# Side-chain replacements in an antibody Fv against a nucleotidyltransferase domain-containing protein

The target, a nucleotidyltransferase domain-containing protein from Chloroflexota: MVSIDSNVAPRGLPPVAETLPAAIETIVRALNPQKIILFGSYACGEPTPDSDVDLLIVWDTDLPKRERVVAVSLLLYPRPFPVDIIVKTPRELEEELPHNFFLREIVSKGVVLYERR

The starting Fv, numbered sequentially along each chain: VH: QVQLVESGGGVVQPGRSLRLSCAASGFTFSKYDMHWVRQTTGKGLEWVAIIKHDGDSKYYADSVKGRLTISRDNSKNTLYLQMNSLRVEDTALYYCARDLHKGPSYYISFAIWGQGTMVTVSS VL: DIQMTQSPSTLSASVGDRVTITCRASQSSSDYVAWYQQKPGKAPNLLIYKDDILHSGVPSRFSGSGSGTEFTLTISSLQPDDFATYYCQQESGPLTFGQGTRVEIK

Predicted starting complex, target first:
């Protein structure tokens, strides 16, 4: 698991570097996803206390799209940090990459926090 | 009192260049991704380009790639669009637009727009 | 590329009518849609984002929904201020707009 800048903390909470590993482990144990990618300010090295932790979760699931985000959000309750969650199946990721420039940026420049062997 | 004001539009011949500017006020410009969006009576609204608040990440619609260049000067709170090799189909009202929220923006919507500056490309 | 097709292109309605505008994506996507209102000579004005979240200051008669490739904007009781052109927009790249729906007084 790749570490992030440990000095940034949400107001009144521990630094994200201290809480993120357990949050990822919770997601992995519950969902068994294919991959988790960190993007946004925590991946680029300029986060602030107000910044969200931005996660792309690649998860092969039959759940409707809205229910996927709810499932992840419930696993993280109470939230250790502000979080913004995107869930794609491997098939959706493959189909969407050719015409979604931001998704390509996440996949190419994001920090892989977890990848199933 | 958040405001975006575009300028630099005009009438030019095909193959020529123009530079558009967008002056921002009333918000912390350097914290927001910025966009150009254009509009024609025939084709409606078309997103043109984004520049991320980090300054180095830029993306373009396929129709303008290689000809238009987005840039920003955070010290002047100004967004730019350099338009080269202009074509008749580039004729449009060009809007400067800001993302709804500060921070990382996978999902993008435009809460703040300028009034637009008209670019007419004709021989 | 993803196309966003709005229907109808023009809609004639009376004050008090329930108005529904549909926006259809050409391909399946996990993305949300934003809705804009535009009056002649003015910039677009954001109404709804992430399918169904009302932007600050927008009257509650506006509502949105979306599922799969089909998204709707509903005005529950049309008011004189609502005669305008409406656009949908895909919220993730390529950020495609629909071609617009003009709502006219009957």
């Amino acid at each position: 698991m790749v570490s992030i800048d440990s000095n940034v903390a949400p107001r009144g909470l521990p630094p994200v570097a201290e809480t993120l590993p357990a949050a990822i482990e919770t997601i992995v144990r519950a969902l068994n996803p294919q991959k988790i990618i960190l993007f946004g300010s925590y991946a680029c090295g300029e986060p602030t206390p107000d910044s969200d932790v931005d996660l792309l979760i690649v998860w092969d699931t039959d759940l409707p799209k809205r229910e996927r985000v709810v499932a992840v959000s419930l696993l993280l309750y109470p939230r250790p940090f502000p979080v913004d969650i995107i869930v794609k199946t491997p098939r959706e990721l493959e189909e969407e990459l050719p015409h979604n420039f931001f998704l390509r940026e996440i996949v190419s420049k994001g920090v892989v926090l977890y990848e199933r062997r | 009192q958040v405001q975006l004001v575009e300028s630099g539009g005009g009438v030019v011949q095909p193959g020529r260049s123009l530079r558009l500017s967008c002056a921002a006020s009333g918000f912390t410009f350097s914290k927001y991704d910025m966009h150009w969006v254009r509009q024609t009576t025939g084709k409606g609204l078309e997103w043109v380009a984004i520049i991320k608040h980090d300054g180095d990440s830029k993306y373009y619609a396929d129709s303008v790639k290689g000809r238009l260049t987005i840039s920003r000067d955070n010290s002047k709170n100004t967004l730019y669009l350099q338009m080269n090799s202009l074509r008749v189909e580039d004729t449009a009202l060009y809007y400067c637009a800001r993302d709804l929220h500060k921070g990382p923006s996978y999902y993008i919507s435009f809460a703040i727009w300028g009034q637009g500056t008209m670019v007419t490309v004709s021989s | 590329d993803i196309q966003m097709t709005q229907s109808p292109s023009t809609l004639s309605a009376s004050v008090g009518d329930r108005v529904t505008i549909t926006c259809r994506a050409s391909q399946s996507s996990s993305d949300y849609v934003a809705w804009y209102q535009q009056k002649p000579g003015k910039a677009p004005n954001l109404l709804i984002y992430k399918d169904d979240i009302l932007h600050s200051g927008v009257p509650s008669r506006f509502s949105g929904s979306g599922s799969g490739t089909e998204f709707t904007l509903t005005i529950s009781s049309l008011q004189p201020d609502d005669f305008a052109t409406y656009y949908c927009q895909q919220e993730s790249g390529p950020l495609t707009f629909g071609q617009g729906t003009r709502v006219e007084i009957k």

All structures and binding effects described here are computed predictions, not measurements.

## VH Y106W and VL S29E

How does the starting design fare with VH Y106W and VL S29E? This mutant is inferior by the score. In CDR-H3, tryptophan keeps the tyrosine's packing against target I86, F102, L103 and I106 but loses its hydrogen bond to target N100. VL E29 gains a backbone hydrogen bond to target K65, while VL D52 loses its salt bridge to target R66. The lost bonds may outweigh the gains.

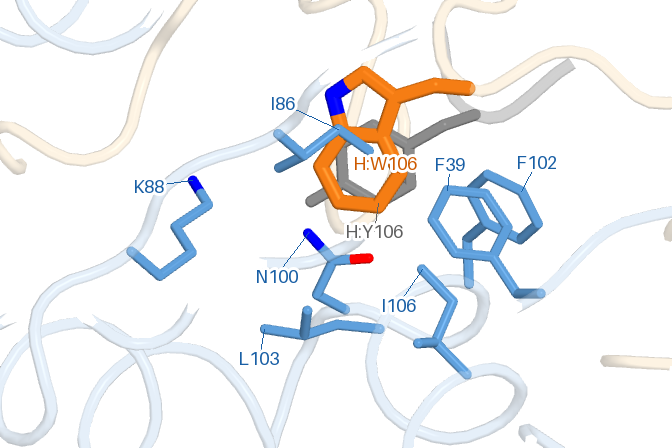
VH Y106W is shown near target I86, N100 and F102, with the old side chain gray, the new one orange and target residues blue. Dashes in these pictures mark polar contacts in a single prediction; the text goes by what most predictions agree on, which may be fewer bonds.

## VL S92G and G93K

What do VL S92G and G93K do in CDR-L3? The score rates the pair inferior to the running best, still the starting design. Without a hydroxyl, VL G92 gives up the serine's hydrogen bond to target N100. VL K93 only grazes target H99 and N100, so it seems to offer little in return.

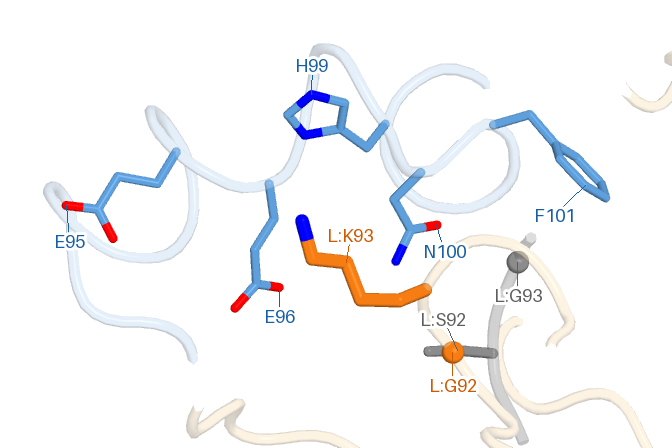
VL G93K and S92G appear beside target H99, N100 and F101.

## VL S29G and S30D

Does CDR-L1 benefit from VL S29G and S30D? No, the mutant is inferior by the score. VL S30 hydrogen-bonds to target K88, whereas the aspartate merely brushes target K65 and forms no salt bridge with either lysine. VL position 29 stays marginal to target E96. A nearby opposite charge evidently does not guarantee a pairing.

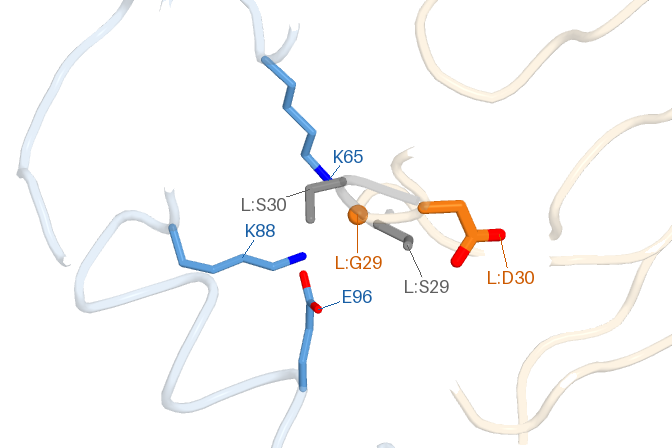
VL S30D and S29G are drawn with target K65, K88 and E96.

## VH Y107N and VL G93D

What follows from VH Y107N with VL G93D? By the score, the result is inferior. The asparagine loses the tyrosine's light touch on target I86. VL D93 packs against target E96 and N100, more contact than glycine makes, but it brings two negative charges together, and their repulsion is a plausible cost.

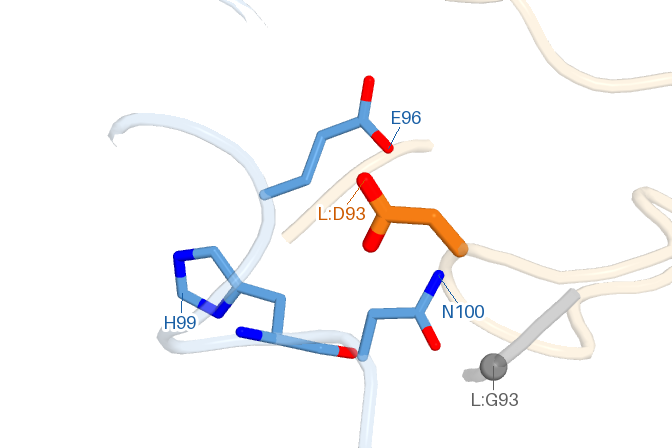
VL G93D is shown near target E96, H99 and N100, with the old binder laid onto the new pose.

## VH S57Y and VL Y32L

Can the interface accommodate VH S57Y and VL Y32L? This mutant is far inferior by the score. Beforehand, VH S57 in CDR-H2 hydrogen-bonds to target E105, and VL Y32 skims target R66. Afterward, the complex cannot be modelled reliably, so no contacts are available to explain the drop.

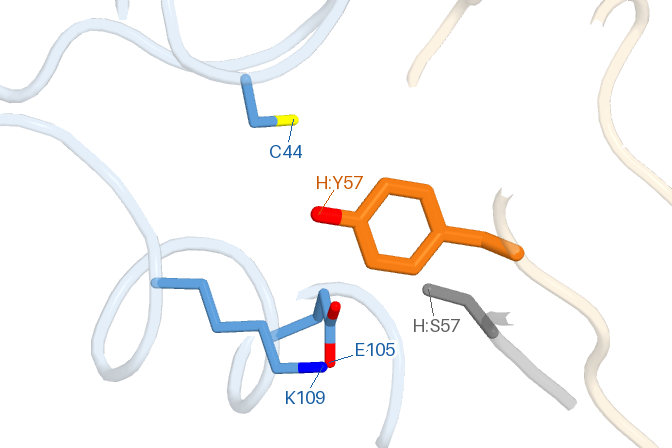
VH S57Y is pictured with target C44, E105 and K109.

## VH Y59R and Y107I

How do VH Y59R and Y107I compare with the two tyrosines? They are inferior by the score. VH Y59 in CDR-H2 packs against target F101 and E105 and hydrogen-bonds to the glutamate. Arginine keeps only the F101 contact, despite its complementary charge. VH I107 packs more fully on target I86, which apparently does not compensate.

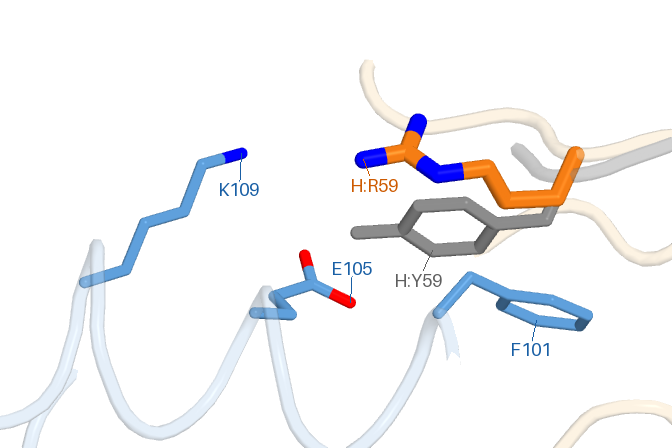
VH Y59R sits beside target F101, E105 and K109.

## VL Y32T and G93N

What happens with VL Y32T and G93N? The score places this mutant as inferior to the running best. VL N93 packs against target N100, F101 and F102, where glycine makes only glancing contact, and VL T32 loses a faint touch on target R66. These contacts do not explain the decline.

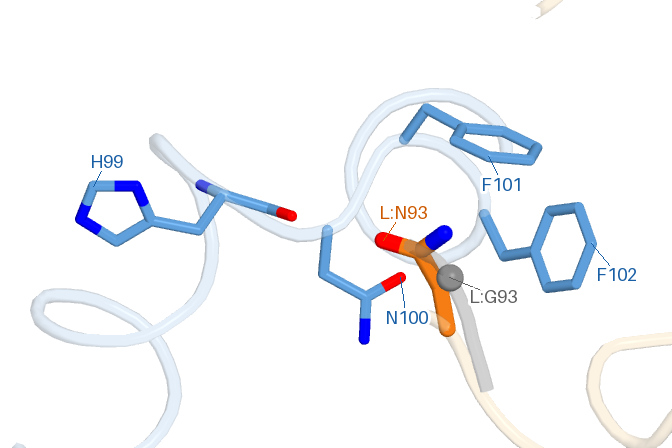
VL G93N is shown against target H99, N100, F101 and F102.

## VH Y106F and VL G93L

Are the more hydrophobic VH Y106F and VL G93L an advantage? Together they are inferior by the score. Phenylalanine keeps the tyrosine's packing and adds target K88, but lacks the hydroxyl to bond with target N100. VL L93 packs on target F101 and bonds to it backbone to backbone, while VH Y59 stops packing on target E105. As with tryptophan, the missing N100 bond may contribute.

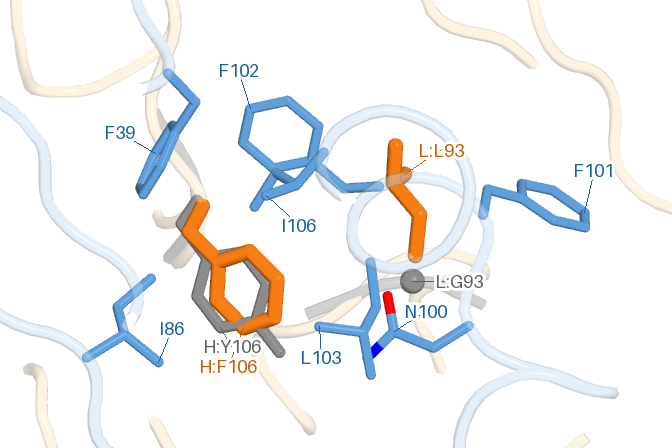
VH Y106F and VL G93L appear with target I86, N100, F101 and F102.

## VL S30R and P94S

Where do VL S30R and P94S leave the design? It comes out inferior by the score. Like aspartate earlier, VL R30 loses the hydrogen bond to target K88 and scarcely reaches target K65. VL S94 gives up the proline's slight contact with target H99 and F101. Both charges at VL 30 accompany a decline, suggesting that the small, neutral serine fits better.

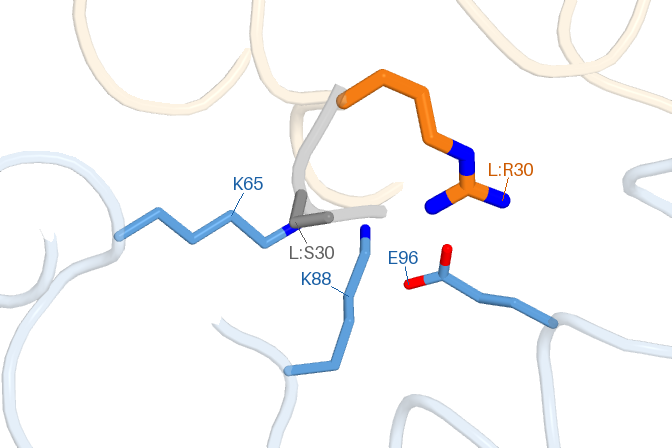
VL S30R is drawn near target K65, K88 and E96.

## VH K52R and VL G93P

What is the effect of VH K52R with VL G93P? This mutant is superior by the score and becomes the running best, so both replacements carry forward. In CDR-H2, lysine hardly meets target F102, whereas the longer arginine packs against it and forms a salt bridge with target E105. VL P93 settles against target N100, F101 and F102. Asparagine reaches the same three residues, so proline's stiffening of the loop may matter, though the arginine could also account for the gain.

In CDR-L1, VL S28 gains a backbone hydrogen bond to target K65, and VL D31 gains a salt bridge to that lysine and no longer crowds target E96. VL D52 loses its bridge to target R66.

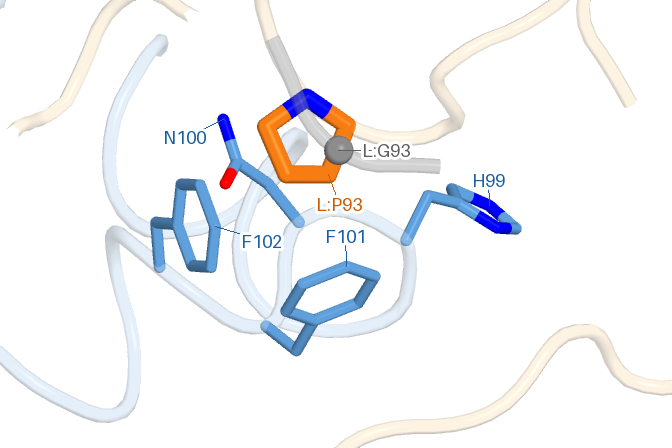
VL G93P is shown beside target H99, N100, F101 and F102.

## VH Y59R and I108Y

How does the new running best respond to VH Y59R and I108Y? The mutant is far inferior by the score. VH R59 now forms a salt bridge with target E105, but loses the tyrosine's packing on that residue and on target F102. VH Y108 also only grazes target F102, against which isoleucine packs. An added charge pair seems a poor exchange for close cover of this aromatic ring.

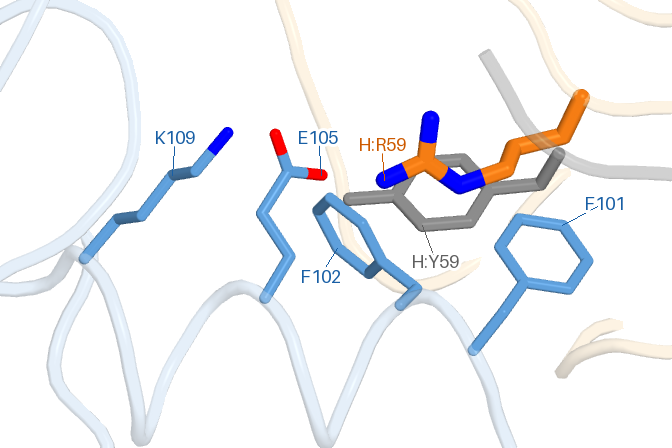
VH Y59R appears with target F101, F102, E105 and K109.

## VH Y106H and VL D31E

Do VH Y106H and VL D31E preserve what their predecessors offer? Not fully, as the pair is inferior by the score. The smaller histidine hydrogen-bonds to target D84 instead of N100 and loses packing on target L103 and I106. VL E31 keeps the salt bridge to target K88 and adds a backbone hydrogen bond to target R66, but drops the bridge to K65. VH I50 and Y59 also leave target F102, so thinner hydrophobic contact is a likely factor.

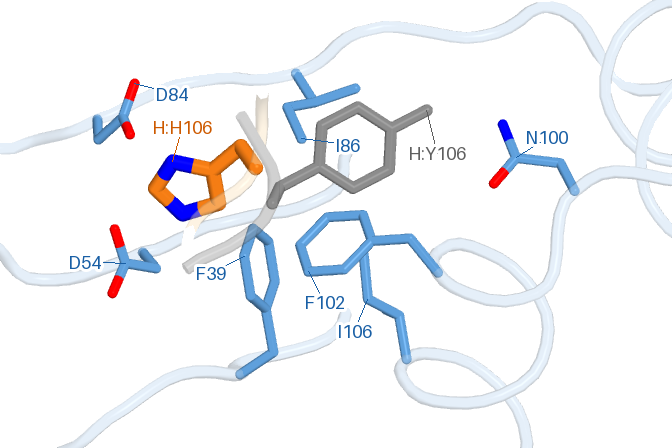
VH Y106H is pictured among target F39, D84, I86, N100, F102 and I106.

## VH G103S and VL L95A

What comes of VH G103S and VL L95A? By the score this mutant is superior, and both replacements join the running best. Neither position holds a lasting contact with the target immediately before or after, and VH S57 loses a hydrogen bond to target K109, so contacts do not explain the gain. An effect on the shapes of CDR-H3 and CDR-L3 is possible.

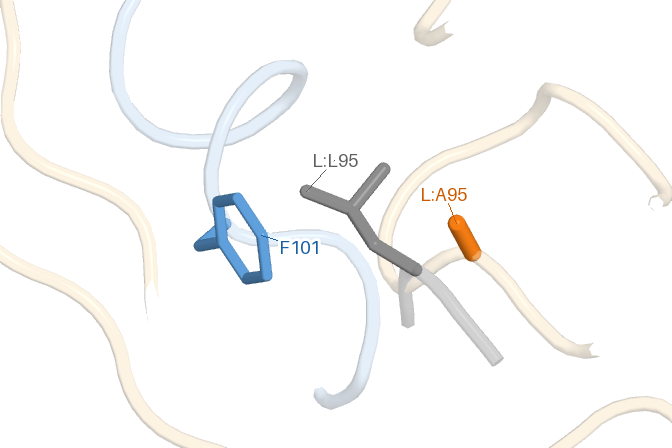
VL L95A is shown near target F101.

## VH R52I and VL S29T

How do the branched side chains of VH R52I and VL S29T fare? The score finds them inferior to the running best. Isoleucine still packs on target F102 but cannot form arginine's salt bridge with target E105. VL T29 packs on target E96 just as serine does. VH Y106, Y107 and I108 lose packing on target F39, I86 and F102, respectively. The missing bridge and looser CDR-H3 are plausible causes.

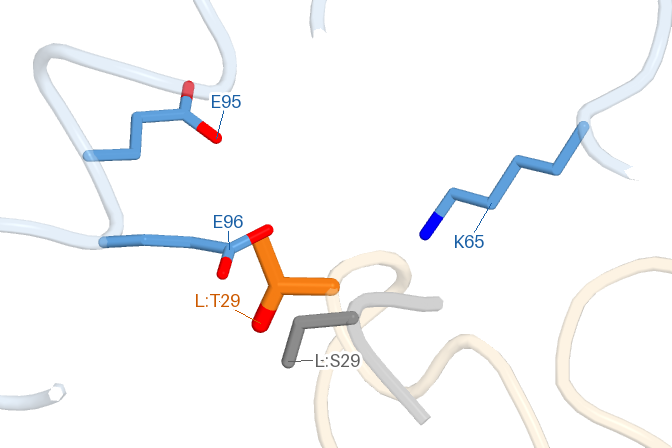
VL S29T is drawn with target K65, E95 and E96.

## VH S57D and P104R

What do the charges of VH S57D and P104R bring? The mutant is about level by the score, and the running best stays. VH D57 turns faint contacts into a salt bridge with target K109, but lies near target E105. VH R104 keeps the proline's packing on target G40, adds C44 and bridges to E105, but lies near K109. Each attraction comes with a repulsion, and they may cancel.

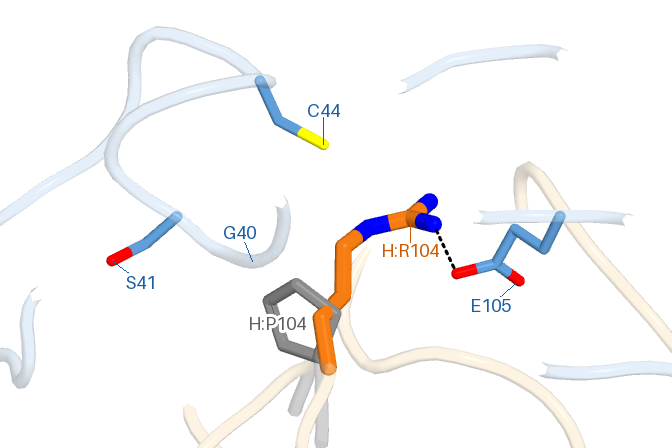
VH P104R appears beside target G40, S41, C44 and E105.

## VL P93G and A95L

What if VL P93G and A95L restore the original CDR-L3? The result is far inferior by the score. Glycine gives up the proline's packing on target N100, F101 and F102, and VL S28 loses its backbone hydrogen bond to target K65, although VL L95 regains contact with target F101. Since VH is unchanged, the proline and alanine matter as a pair, but their separate shares remain unknown.

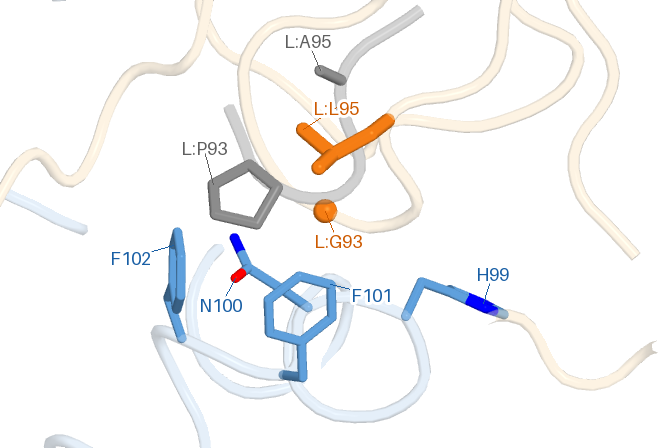
VL P93G and A95L are shown with target H99, N100, F101 and F102.

## The resulting design

The overall best carries VH K52R and G103S with VL G93P and L95A. It is far superior to the start by the score, and its interface is predicted with confidence.

Its sequence is: VH: QVQLVESGGGVVQPGRSLRLSCAASGFTFSKYDMHWVRQTTGKGLEWVAIIRHDGDSKYYADSVKGRLTISRDNSKNTLYLQMNSLRVEDTALYYCARDLHKSPSYYISFAIWGQGTMVTVSS VL: DIQMTQSPSTLSASVGDRVTITCRASQSSSDYVAWYQQKPGKAPNLLIYKDDILHSGVPSRFSGSGSGTEFTLTISSLQPDDFATYYCQQESPPATFGQGTRVEIK

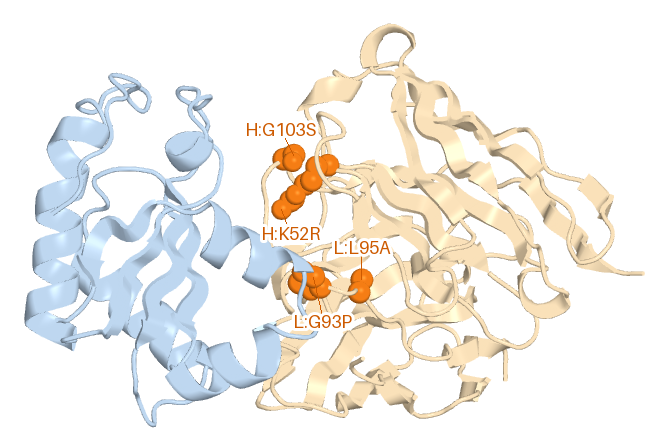
The whole final complex shows the target in pale blue, the binder in pale orange and the side chains that differ from the start as orange spheres.

## What this target wants from a binder

The predictions favor close packing around target F101 and F102, supplied by VH W47, I50, R52, Y59 and I108 and VL P93. They favor arginine at VH 52 and tyrosine at VH 59, which engage target E105 through a salt bridge and a hydrogen bond. At VH 106, mutants with tyrosine outscore those with other aromatics, and in the final model it covers target F39, F102 and I106. In CDR-L3, proline at VL 93 is favored together with alanine at VL 95.

Complementary charges complete the modelled interface: VL D31 pairs with target K65 and K88, VL D51 with target R66, and VL K50 with target D84.

Because every mutant combines two replacements, cautions about single positions are inferences. The predictions argue against trading aromatic packing for charge, removing the hydroxyls at VL 30 and 92, and placing an acid near target E96. A new salt bridge is expected to offer little when it also brings like charges together.